# Mutating a nanobody against a Solirubrobacter FCD domain-containing protein

The target, an FCD domain-containing protein from Solirubrobacter: MSAFELHNQLLELHAERHLAEETGVARIGSYMADLERDIARSHAAFVGAAVTEIATFHAQLSGPNFG

The starting nanobody binder, numbered sequentially along its chain: QWQLVESGGGLVQAGGSLRLSCTASGFTLSTYILGWYRQTAGNEREWVAFIDRDGHTYYADSVKGRFTISRDNAKNTVYLQMNSLKPEDTAVYYCAAIRLRRDPSVHWGQGTPVTVSS

In silico complex, binder last:
């Protein structure tokens, strides 16, 4: 997934967290543990994708032809 | 068109029992966390109980030991069995169906009034 797609996934997970807090579903510990794990995994994937895309862009600008 | 409809409310003497039902139409409850809430005039809606998709149950301290939540997915219905009722249990009771994964949504019922007389 692109960094952009992973960012959108994170927005959806944070909206889910907000709903769980508003409804009181956050009291269900096993549910929240799974959600927090999904947030952490998606965040790590986002950082990795963003770093890779930045490095790829930077390499394109710094090629031998720029001198 | 979806609906959640509560029933079974009414007037009961302290120490008595009531069973509330909440039936869904237009959608299936099996993938939802189901809950009961209650509200008195001028106050915020108070959580009472949850039952998750696996059948695990959760209760507010004020009702633990007296109330039992259950689900019957074949009848598309959630129940609240209320025993040893107290005047403090007087409220409008609402059911809710809550889905958090993939397509987060909350469906609320219209409420059923419960009055517990001393």
């Amino acid at each position: 997934m692109s960094a952009f797609e992973l960012h959108n996934q994170l927005l959806e997970l944070h909206a889910e967290r907000h709903l769980a807090e508003e409804t009181g579903v956050a009291r269900i510990g096993s549910y929240m543990a799974d959600l927090e794990r999904d947030i952490a995994r998606s965040h790590a994937a986002f950082v990795g994708a963003a770093v890779t895309e930045i490095a790829t862009f930077h390499a394109q600008l710094s090629g031998p032809n720029f001198g | 068109q979806w609906q959640l409809v509560e029933s079974g409310g009414g007037l009961v003497q302290a120490g008595g029992s009531l069973r509330l039902s909440c039936t869904a139409s237009g959608f299936t409850l099996s993938t939802y966390i189901l809950g009961w809430y209650r509200q008195t005039a001028g106050n915020e809606r108070e959580w009472v109980a949850f039952i998750d998709r696996d059948g695990h149950t959760y209760y507010a301290d004020s009702v633990k030991g007296r109330f039992t939540i259950s689900r019957d997915n074949a009848k598309n219905t959630v129940y609240l069995q209320m025993n040893s009722l107290k005047p403090e249990d007087t409220a409008v009771y609402y059911c809710a169906a809550i889905r958090l994964r993939r397509d987060p949504s909350v469906h609320w019922g219209q409420g059923t009034p419960v009055t517990v007389s001393s």

Every structure and effect reported here came from computational prediction rather than measurement.

## Variant 1

With glycine in place of the binder's Pro104, the target was predicted to find it an essentially unchanged partner. Both residues, in the CDR3 loop, only grazed target Leu19. Binder Val106 lost its contact with that leucine at no evident cost, and the starting design remained the running best.

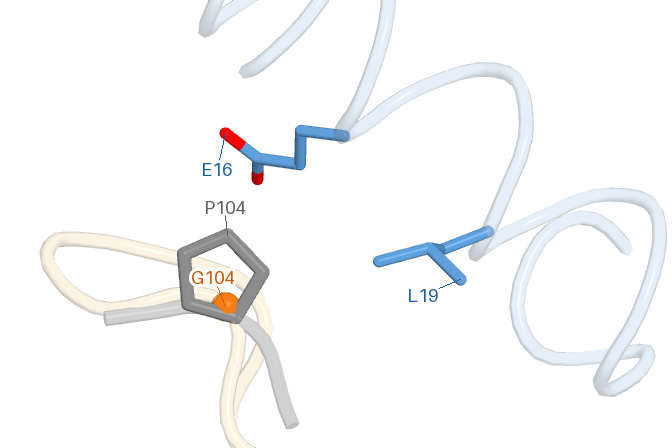
Glycine in place of Pro104, with target Glu16 and Leu19; old side chains are gray, new ones orange and target residues blue. Throughout, dashed lines are the polar contacts of just the one model drawn; only those that persist from model to model count as bonds in the text.

## Variant 2

Proline in place of Arg53 was expected to leave the complex about as stable as before. Neither residue at this CDR2 position made lasting contact with the target, and the mutation was set aside.

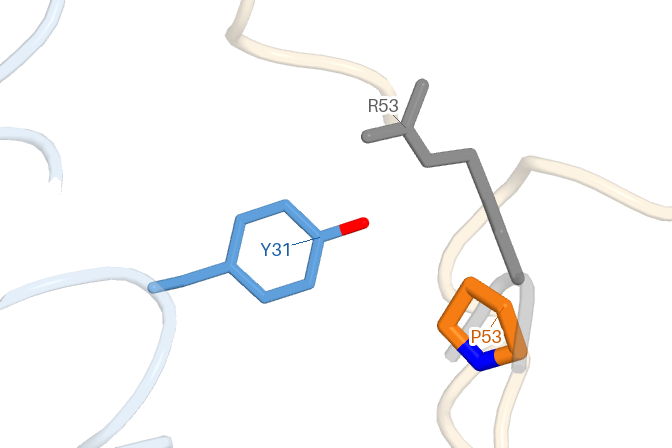
Proline in place of Arg53, with target Tyr31.

## Variant 3

Methionine in place of Ile33 and glycine in place of Arg102 yielded a tighter predicted binder. In CDR1, methionine lay against target Val25 and Ile28, as isoleucine had, while position 102 in CDR3 stayed out of the interface. The longer, more flexible methionine may have fitted that hydrophobic patch better, but neither mutation was tested alone. Both entered the running best.

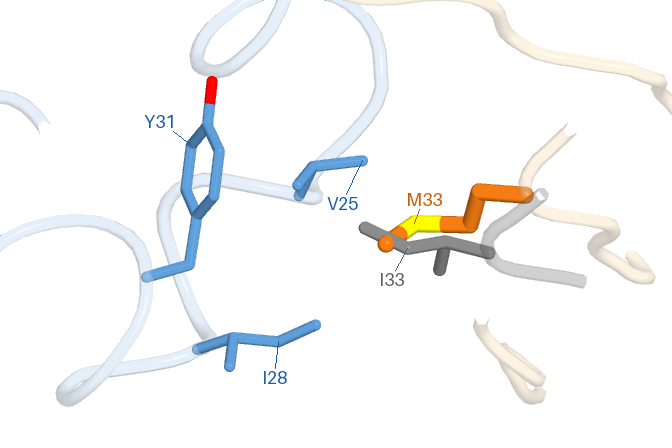
Methionine in place of Ile33, with target Val25, Ile28 and Tyr31.

## Variant 4

The variant with asparagine in place of Asp103 and threonine in place of Ser105 was modelled to bind worse. Neither original CDR3 residue had engaged the target, and afterward only the threonine brushed target Leu19. These contacts did not explain the decline, and the pair was dropped.

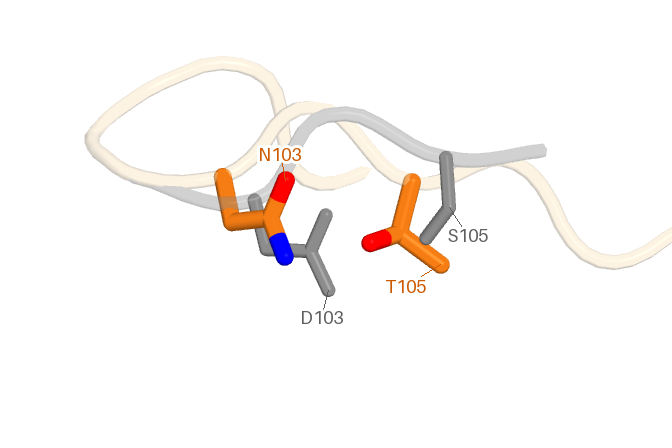
Threonine in place of Ser105 and asparagine in place of Asp103.

## Variant 5

With leucine in place of Tyr58 and aspartate in place of Val106, the predicted grip was far looser than before. Tyr58 in CDR2 had rested on target Ile28, and Val106 in CDR3 on target Leu19. The variant could not be placed reliably and was discarded. Losing an aromatic ring, putting a charge beside a leucine, or both may have been responsible.

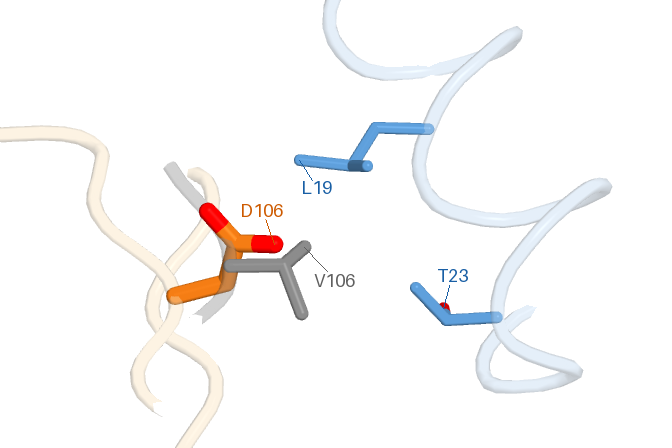
Aspartate in place of Val106, with target Leu19 and Thr23.

## Variant 6

Given valine in place of both Tyr58 and Ser105, the binder became a far looser predicted partner. Val58 still reached target Ile28, and Val105 made no stable contact. Binder Ile98 lost target Thr23, and Pro104 took over from Val106 against target Leu19. A small, branched side chain may have been a poor substitute for the ring at 58. Neither mutation was kept.

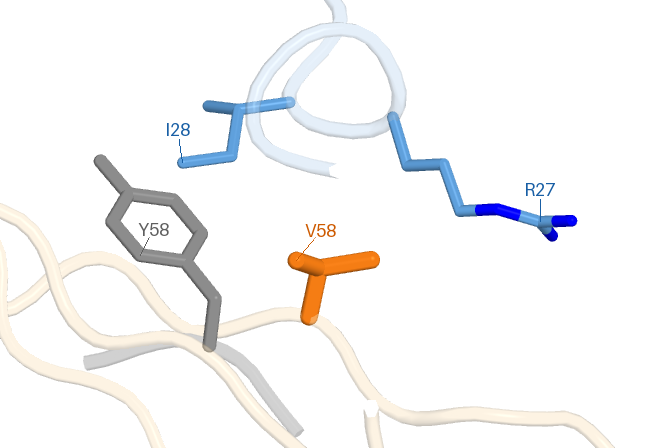
Valine in place of Tyr58, with target Arg27 and Ile28.

## Variant 7

Proline in place of Arg53, now alongside Met33 and Gly102, was expected to strengthen the complex. Position 53 still had no lasting contact, but CDR3 shifted: Arg101 gained target Leu13, Pro104 gained target Ala15 and Glu16, and Leu100 left target Leu19.

Proline restricts the backbone and may have altered how the binder sat. Since it was neutral in variant 2, its benefit apparently depended on the surrounding sequence. It joined the running best.

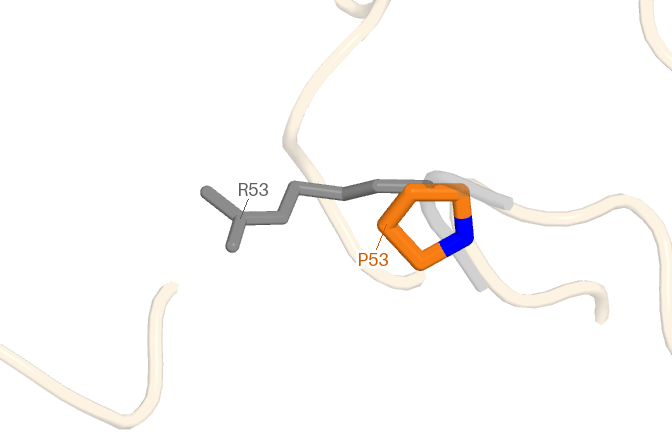
Proline in place of Arg53.

## Variant 8

Arginine in place of Met33 and asparagine in place of Tyr58 produced a looser computed binder, and were rejected. Arg33 touched target Ile28 as well as Val25, and Asn58 still met Ile28. Binder Phe50, Ile98 and Leu100 gained packing, but the recently added contacts of Arg101 and Pro104 vanished. Polar side chains probably suited this hydrophobic patch poorly, even while touching it.

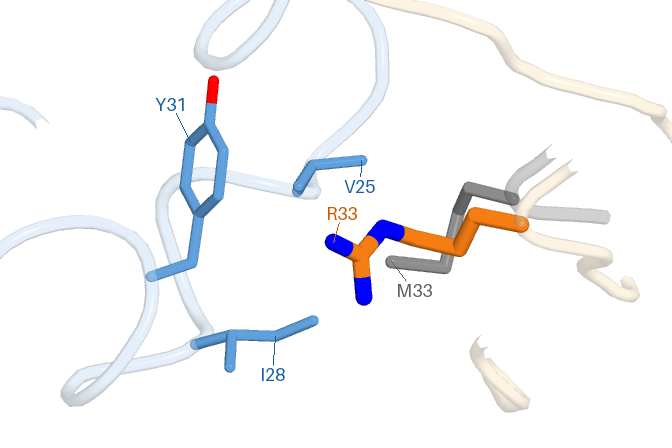
Arginine in place of Met33, with target Val25, Ile28 and Tyr31.

## Variant 9

For leucine in place of Phe50 and tyrosine in place of Arg101, the prediction was much worse binding. Phe50 in CDR2 had covered target Gly24 and Val25, while Arg101 had formed salt bridges with target Glu16 and Asp38. Neutral tyrosine cannot form those bridges, a plausible cause, though the lost phenyl ring may also have mattered. No dependable arrangement emerged, and the running best stood.

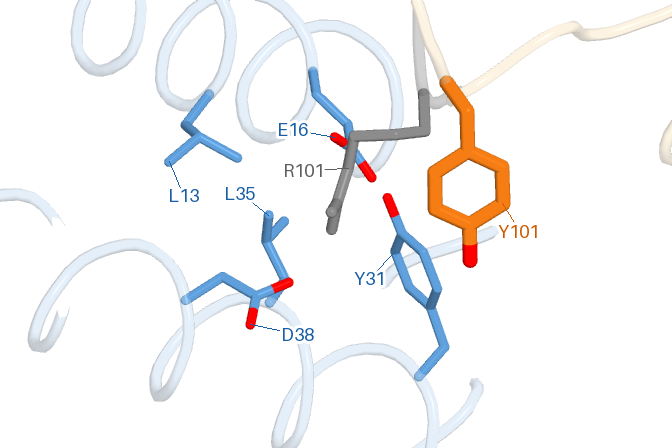
Tyrosine in place of Arg101, with target Leu13, Glu16, Tyr31, Leu35 and Asp38.

## Variant 10

With tyrosine in place of Leu100 and arginine in place of Pro104, the modelled grip was much looser. Leu100 had nestled among target Glu16, Ala20, Val25 and Tyr31, and Pro104 against the target helix at Ala15, Glu16 and Leu19. Larger side chains may have crowded these sites, but the complex was too uncertain to tell. Both were dropped.

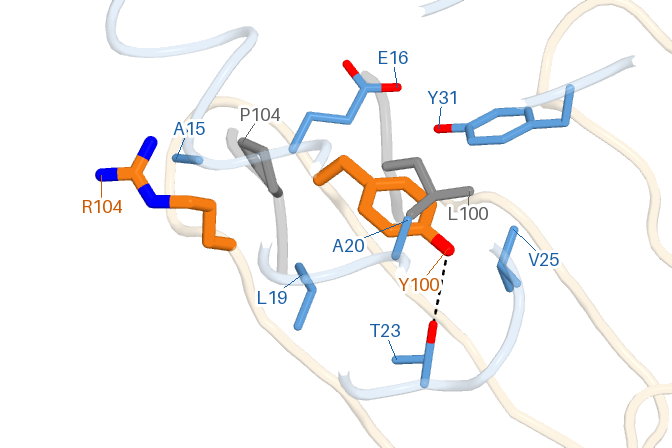
Tyrosine in place of Leu100 and arginine in place of Pro104, with target residues including Ala15, Glu16, Leu19, Ala20 and Tyr31.

## Variant 11

With asparagine in place of Ile98 and isoleucine in place of Leu100, the target was expected to find the binder a far looser partner. The variant had no trustworthy placement and was discarded. Asparagine may have weakened the packing of CDR3 against target Thr23, while isoleucine, branching nearer the backbone, may not have filled leucine's niche.

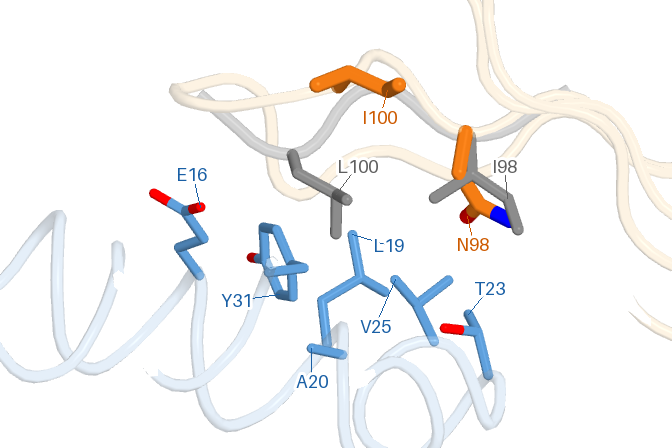
Isoleucine in place of Leu100 and asparagine in place of Ile98, laid onto the earlier design's pose, with target Glu16, Leu19, Ala20, Thr23, Val25 and Tyr31.

## Variant 12

Lysine in place of Arg101 and asparagine in place of Ser105 were predicted to weaken the complex greatly. Lysine kept the salt bridge to target Glu16 but lost Asp38 and Leu13. Binder Pro104 came off the helix, and position 105 no longer grazed target Leu19. Arginine's broad guanidinium group can span two carboxylates, which lysine apparently could not do here. Neither mutation advanced.

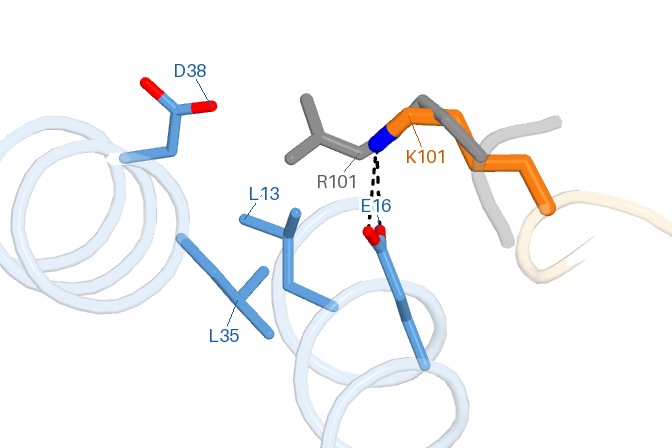
Lysine in place of Arg101, with target Leu13, Glu16, Leu35 and Asp38.

## Variant 13

Lysine in place of Arg101 and glutamate in place of Pro104 yielded a far looser predicted binder, and were rejected. Lysine again missed target Asp38 and Leu13. Glu104 retained only target Leu19 and may have been repelled by target Glu16. Two large declines sharing lysine suggested that positive charge alone was insufficient at 101, although neither isolated it.

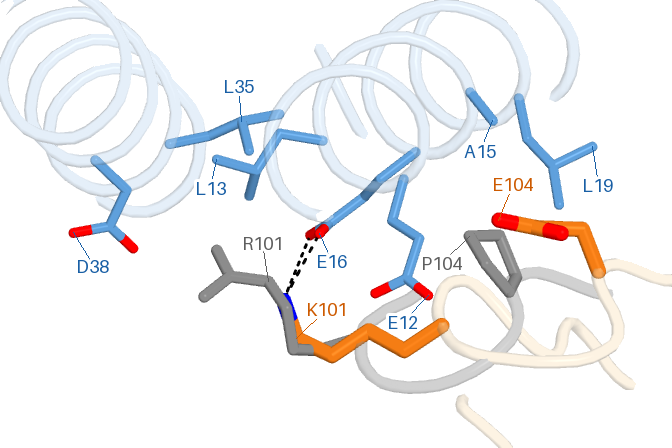
Glutamate in place of Pro104 and lysine in place of Arg101, with target residues including Glu12, Glu16, Leu19 and Asp38.

## Variant 14

The variant with phenylalanine in place of Tyr58 was computed to bind worse. The ring still lay on target Ile28, which binder Phe50 now also reached. Only a hydroxyl had been removed, so that group appeared useful, although the contacts did not show why. Tyrosine stayed.

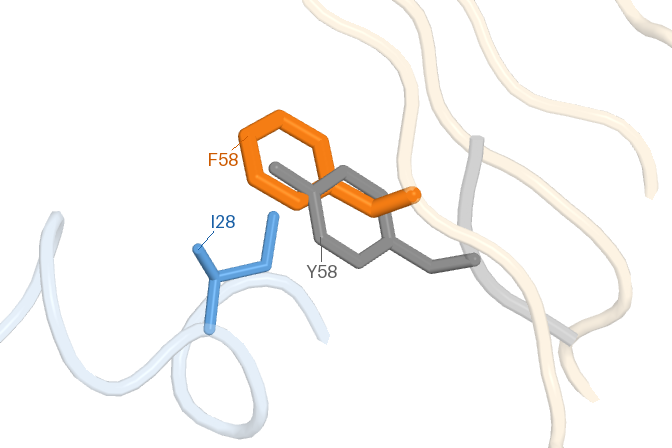
Phenylalanine in place of Tyr58, with target Ile28.

## Variant 15

With glycine in place of Asp54 and threonine in place of Ser105, the predicted grip was about as tight as before. Position 54 in CDR2 remained outside the interface, and threonine skimmed target Leu19 as serine had. The running best was unchanged.

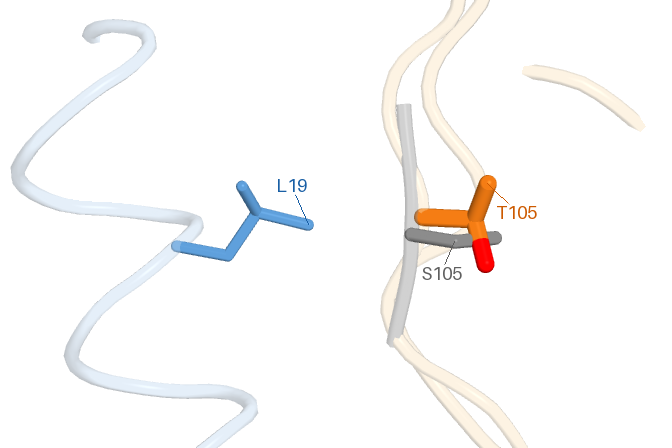
Threonine in place of Ser105, with target Leu19.

## Variant 16

With leucine in place of Tyr32 and asparagine in place of Asp103, the binder became a tighter predicted partner. Position 32 in CDR1 made no lasting contact either way, but Asn103 gained a backbone hydrogen bond to target Glu12. Removing a negative charge may have eased the approach to this acidic helix. However, the same mutation was part of the decline in variant 4, so context or Leu32 may have mattered. Both were kept.

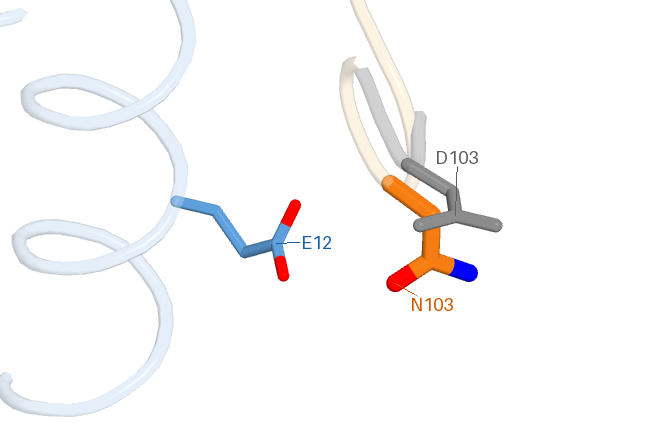
Asparagine in place of Asp103, with target Glu12.

## The final design

The overall best carried Leu32, Met33, Pro53, Gly102 and Asn103. It was predicted to bind far better than the start, with moderate confidence in its modelled interface.

Its sequence: QWQLVESGGGLVQAGGSLRLSCTASGFTLSTLMLGWYRQTAGNEREWVAFIDPDGHTYYADSVKGRFTISRDNAKNTVYLQMNSLKPEDTAVYYCAAIRLRGNPSVHWGQGTPVTVSS

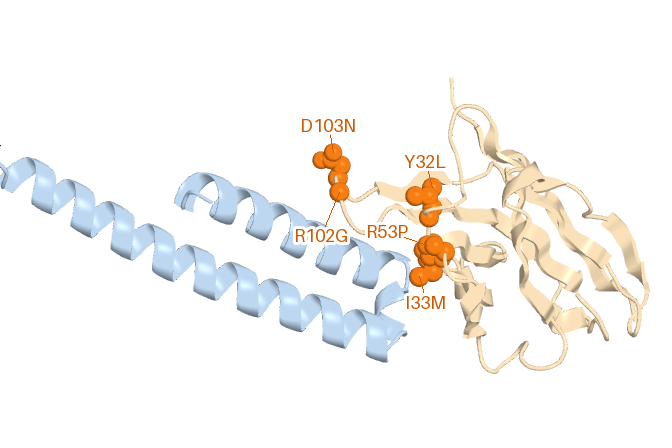
The final complex, with the target pale blue, the binder pale orange and side chains that differ from the start as orange spheres.

## What this target wants from a binder

In CDR3, the predictions favored arginine at 101, bridging target Glu16 and Asp38, and leucine at 100, among target Ala20, Val25 and Tyr31. Nonpolar Ile98, Pro104 and Val106 gathered around target Leu19, with neutral Asn103 beside target Glu12.

Across target residues 23 to 28, they favored hydrophobic and aromatic side chains: Met33, Phe50 and specifically tyrosine at 58. The framework's Tyr37 hydrogen-bonded to the backbone of target Thr23, and Trp47 lay against target Arg27, though neither was varied. Pro53 appeared to help indirectly.

The predictions disfavored variants that replaced Arg101, Leu100 or Tyr58, even conservatively, or put charges at 33, 104 or 106. Most of that evidence came from paired mutations, so it was firmer for the combinations than for any single position.